Client: The target is a LysR substrate-binding domain-containing protein from Providencia: MALRRNDFKWNDNIHSTRICAERMGVVKRVDDTPYQRMNLLTPSSRPTVWETWQSRTGVNLQGNKRINFEHFYLCLQAALAGQGIAMASFLMVADEIKSGQLMAPEGFIEDGSAYYILAPKMLNTHSAGGIFMEWLIENVNQSLQLTQ

The starting nanobody is: QVQLVESGGGSVQAGGSLRLSCAASGTTHFLVIVGWFRQAPGKEREGVAALRTRRGITYYADSVKGRFTVSLDNAKNTVYLQMNSLKPEDTALYYCAATVFFSPDVLSEELYQYWGQGTQVTVSA

Where do they meet?

Consultant: Mostly along target loops. With each chain numbered sequentially, the binder's CDR3 residues V100 and F102 form backbone hydrogen bonds with target F108, while its F101 lies against target R23, F90 and F108. In CDR2, R52 and R55 form salt bridges with target E106, and CDR1 sits near target I97 and M103. Every structure and binding effect here is a computational prediction, not a measurement.

Client: What does V32T+V100G+F101L do to the binder?

Consultant: Predicted affinity falls sharply. No reliable complex emerges, but shrinking V100 and F101 plausibly removes hydrophobic cover from target F90 and F108.

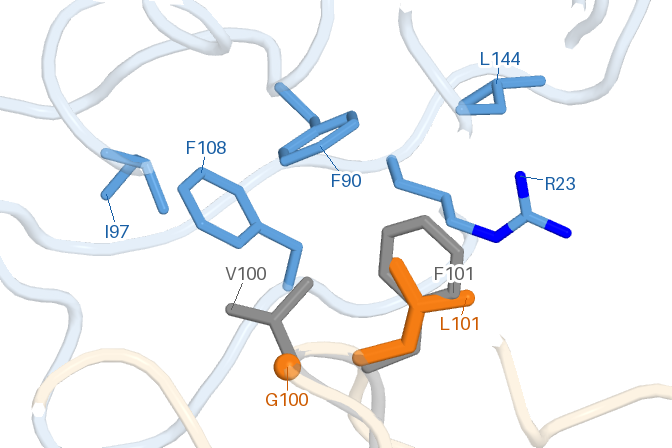
F101L and V100G overlaid on the earlier pose near target R23, F90 and F108, with old side chains gray, new ones orange and target residues blue. Dashes in these pictures mark polar contacts in a single prediction; the description keeps to bonds found in a majority of the models.

Client: And R55K+F102I+Q113E?

Consultant: It is expected to hurt badly, and its placement is uncertain. Binder Q113 hydrogen-bonds to the backbone of target L144, and glutamate lacks its amide donor, though either other substitution could be responsible.

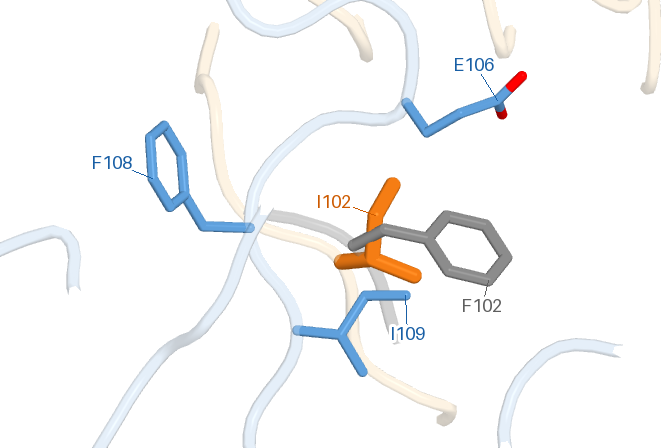
F102I beside target E106, F108 and I109.

Client: What about T27Y+R55K+F101V?

Consultant: This greatly underperforms in silico, again without a dependable structure. Binder T27 only grazes target G100, so I suspect the lost F101 ring or the altered partner for target E106.

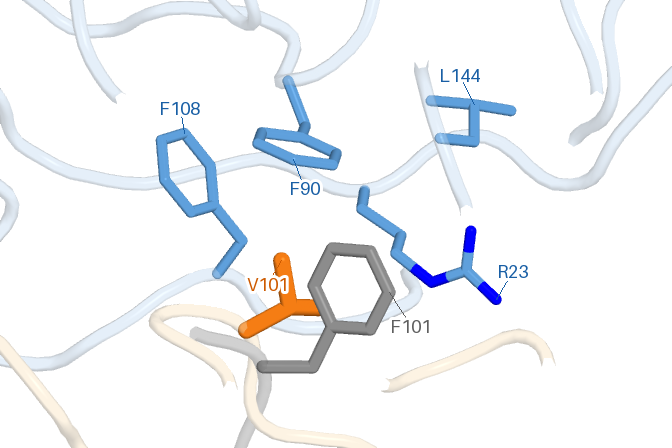
F101V near target R23, F90 and F108.

Client: How does H29R+F102Y fare?

Consultant: Predicted affinity rises, making this the parent sequence. In CDR1, H29 touches target V30, G100 and M103. Arginine keeps V30, hydrogen-bonds to the backbone of target D31 and forms a salt bridge with D32. Binder Y102 retains phenylalanine's contacts with target F108 and I109. A long cation reaching an acidic patch is the likelier explanation, though neither substitution appears alone.

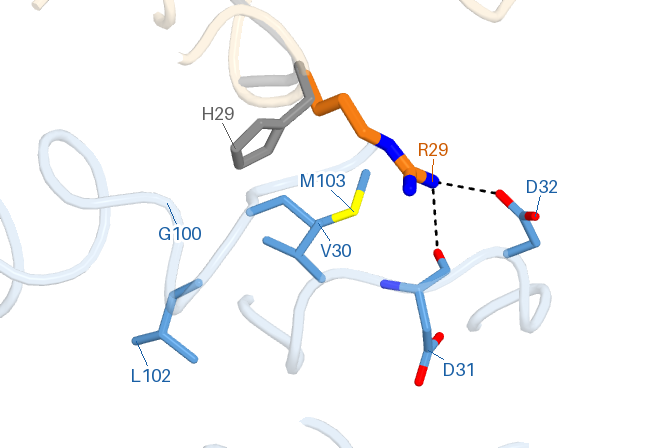
H29R with target V30, D31 and D32.

Client: What happens with R54K+Y102I?

Consultant: It is predicted to be very harmful. Binder R54 rests on target M103 and P105, which lysine hardly reaches, and binder V32 loses target E106. I102 keeps tyrosine's contacts, so any cost of removing that ring is not apparent from them.

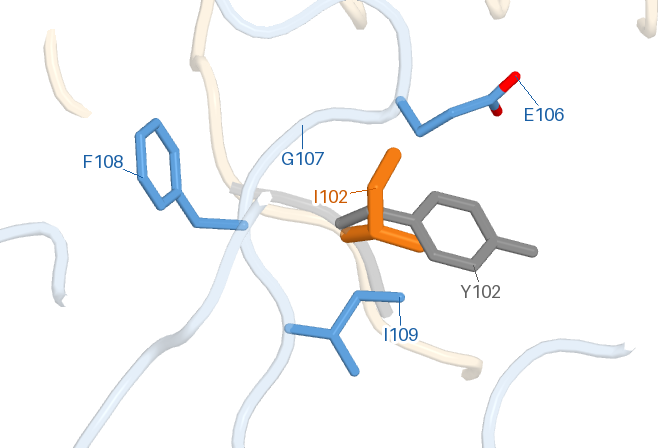
Y102I beside target G107, F108 and I109.

Client: And V100F+F101L?

Consultant: Predicted affinity drops steeply, leaving no trustworthy pose. A ring at binder position 100 may crowd the backbone pairing with target F108, while leucine may cover target R23 and F90 less well.

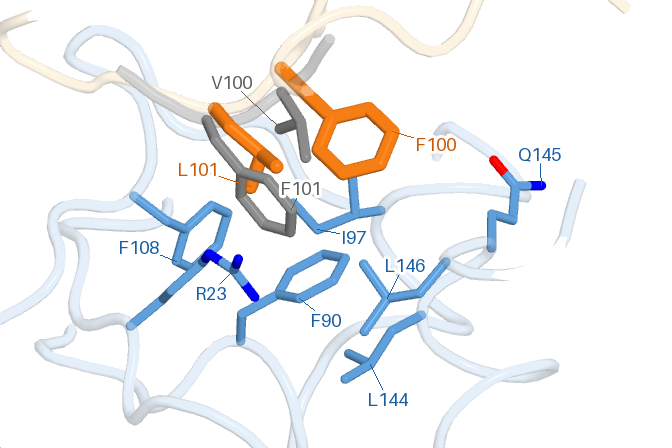
V100F and F101L near target R23, F90 and F108.

Client: What does F30W+V32I+F101M give?

Consultant: A variant that underperforms severely in silico. Binder W30 adds target K98 and M103 to phenylalanine's I97 contact, but I32 loses target E106, and M101 loses target F108 while keeping R23 and F90. Flexible methionine may be a poor replacement for a flat ring among aromatics.

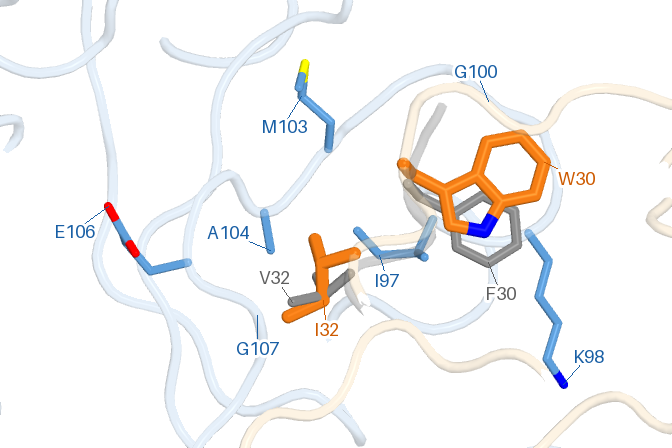
F30W and V32I near target I97, K98, M103 and G107.

Client: How about R55Y+V106A?

Consultant: It is expected to help, and becomes the parent sequence. Binder position 55 trades its salt bridge with target E106 for a hydrogen bond and close packing, so a charge seems unnecessary there. Position 106 in CDR3 has no lasting contact before or after. Elsewhere, binder V100 gains target I97 and L146, and F30 gains G100, while V32 loses E106.

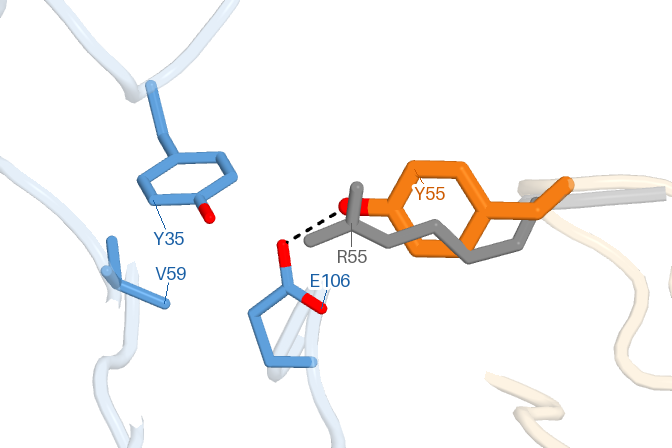
R55Y beside target Y35 and E106.

Client: What of R54S+Y55V+Y114E?

Consultant: It is predicted to do substantial harm. Binder S54 only brushes target P105, where arginine rests, and V55 gives up tyrosine's hold on target E106. Both are probably too short. Binder E114 still touches target L146, but puts a charge against a hydrophobic residue.

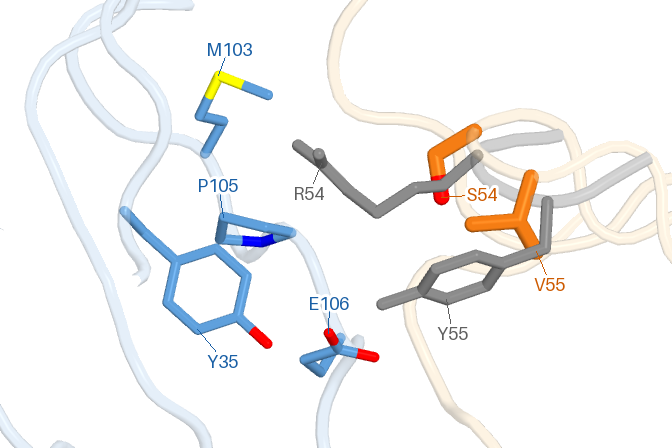
R54S and Y55V near target P105 and E106.

Client: And Y102I+Q113L?

Consultant: Predicted affinity falls a long way. Binder I102 keeps the backbone bond to target F108 but shifts from I109 to G107. Leucine cannot make glutamine's side-chain hydrogen bond, and only skims target L144, Q145 and L146. Either loss could matter.

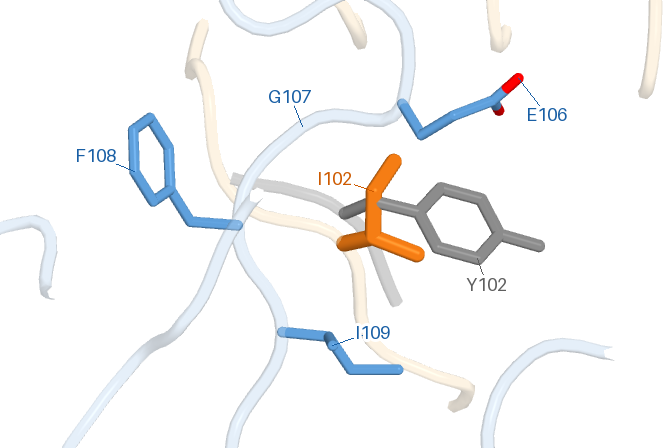
Y102I near target G107, F108 and I109.

Client: How does F30Y+V32I compare?

Consultant: It underperforms the parent sequence in silico. Binder Y30 exchanges target I97 for V30, and I32 adds target E106. Meanwhile, binder R54 loses target P105 and V100 loses I97, suggesting that extra bulk in CDR1 unsettles the other loops.

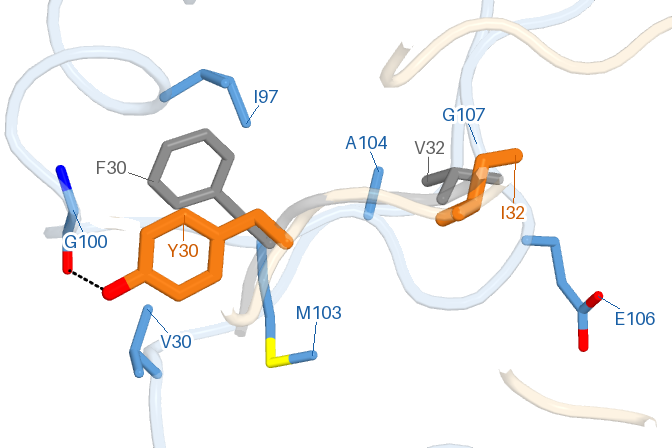
F30Y and V32I near target V30, I97, M103 and E106.

Client: What about F30T+T53I+I57K?

Consultant: This outperforms in silico and is carried forward. Binder T30 keeps only target M103, giving up I97 and G100, while framework Q1 gains target K98. Positions 53 and 57 in CDR2 make no persistent contact in either form. The contacts do not clearly explain the gain.

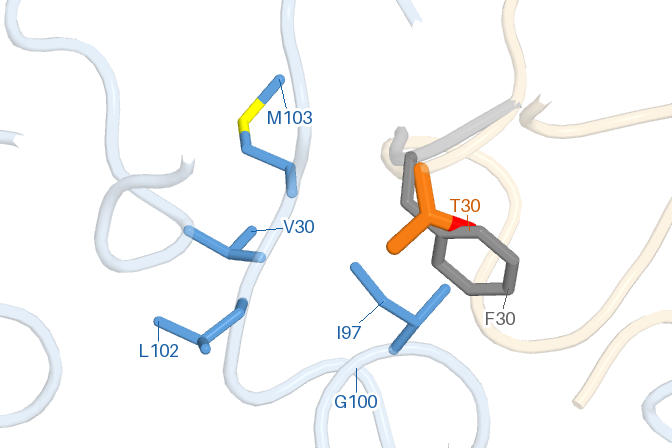
F30T near target I97, G100 and M103.

Client: And R52T+R54W?

Consultant: It is expected to hurt considerably. In the parent sequence both arginines form salt bridges with target E106. T52 loses touch, while W54 lies on target M103 and P105 without offering a charge. Binder Q1 and V100 also lose packing against target K98 and F108, respectively. Leaving E106 without a positive partner is a plausible cause.

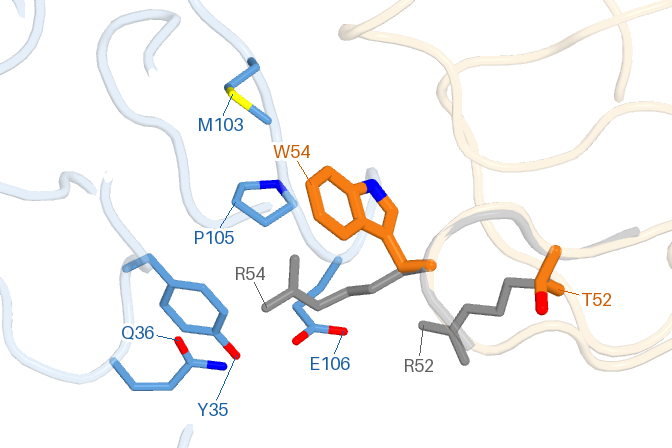
R52T and R54W near target M103, P105 and E106.

Client: What does T27I+Y112F do?

Consultant: It is predicted to be harmless but no improvement, so the parent sequence stays. Binder I27 adds target S99 to its G100 contact, and F112 loses tyrosine's faint touch on target Q145. Binder Q1 loses a backbone bond to target K98, and R29 its packing against D31, so small effects may cancel.

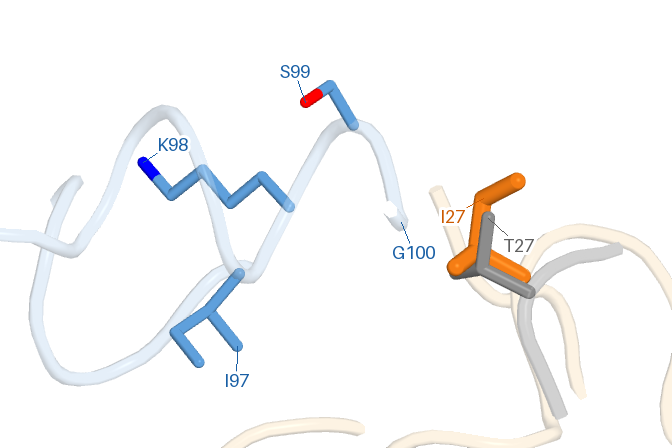
T27I beside target S99 and G100.

Client: How about Y55H+F101K?

Consultant: Predicted affinity plunges, with no credible binding pose. Lysine would bring a positive charge near target R23 and the rings of F90 and F108, while histidine may not reach target E106 as tyrosine does.

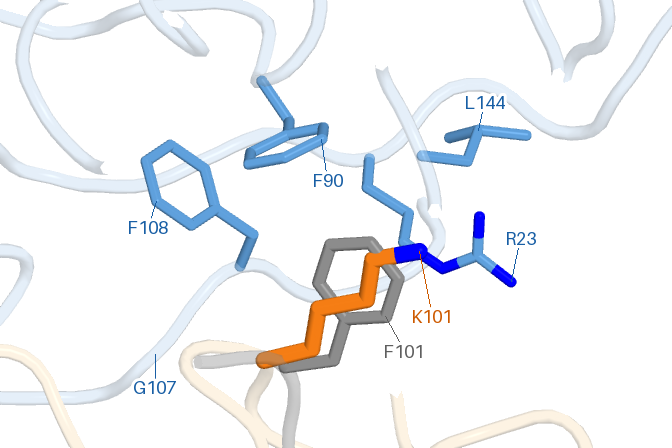
F101K overlaid on the earlier pose near target R23, F90 and F108.

Client: And R29I+T30P?

Consultant: It underperforms heavily in silico, and the geometry is unresolved. Isoleucine cannot reproduce arginine's polar bonds to target D31 and D32, and proline may distort CDR1 beside target M103.

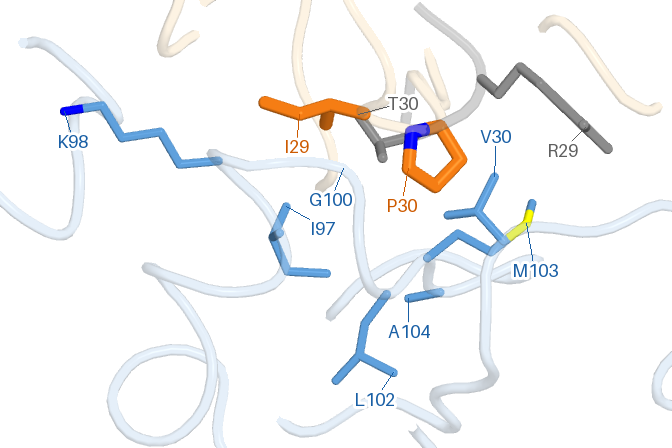
R29I and T30P overlaid on the earlier pose near target V30 and M103.

Client: What happens with T30L+R54F?

Consultant: This is predicted to be highly harmful, with no convincing complex. Phenylalanine cannot replace binder R54's salt bridge with target E106. Leucine's effect near target M103 cannot be separated from that.

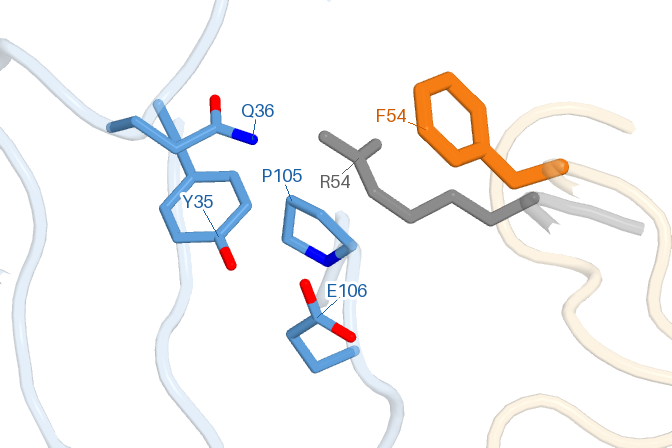
R54F overlaid on the earlier pose near target Y35, P105 and E106.

Client: Which design is best overall?

Consultant: The one carrying H29R+F30T+T53I+R55Y+I57K+F102Y+V106A, which far outperforms the start in silico and has a confidently modelled interface: QVQLVESGGGSVQAGGSLRLSCAASGTTRTLVIVGWFRQAPGKEREGVAALRIRYGKTYYADSVKGRFTVSLDNAKNTVYLQMNSLKPEDTALYYCAATVFYSPDALSEELYQYWGQGTQVTVSA

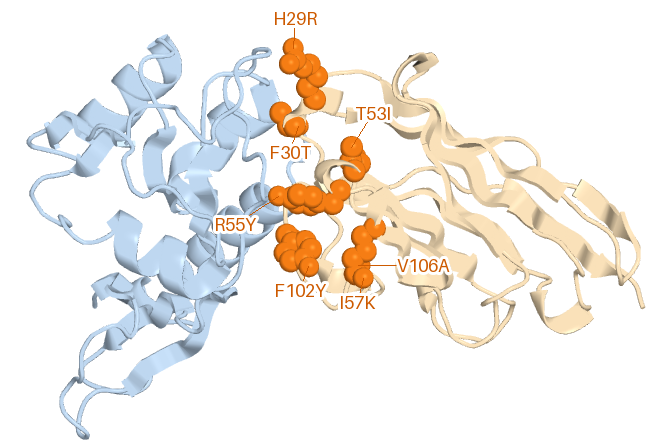
The final complex, with the target pale blue, the binder pale orange and side chains that differ from the start as orange spheres.

Client: So what does this target want from a binder?

Consultant: The predictions favor a hydrophobic CDR3 core of compact V100 and aromatic F101 against target F90 and F108. An aromatic residue at binder 102 continues the backbone pairing with F108, and Q113 donates a hydrogen bond to target L144. Around target E106, they favor arginines at binder 52 and 54 and tyrosine at 55. In CDR1, they favor arginine at 29 for target D31 and D32, with small threonine sufficing at 30.

They argue against replacing F101 or R54, putting isoleucine at 102, stripping E106 of its partners, or enlarging binder positions 30 and 32 together. Every trial combines substitutions, so each preference remains an inference.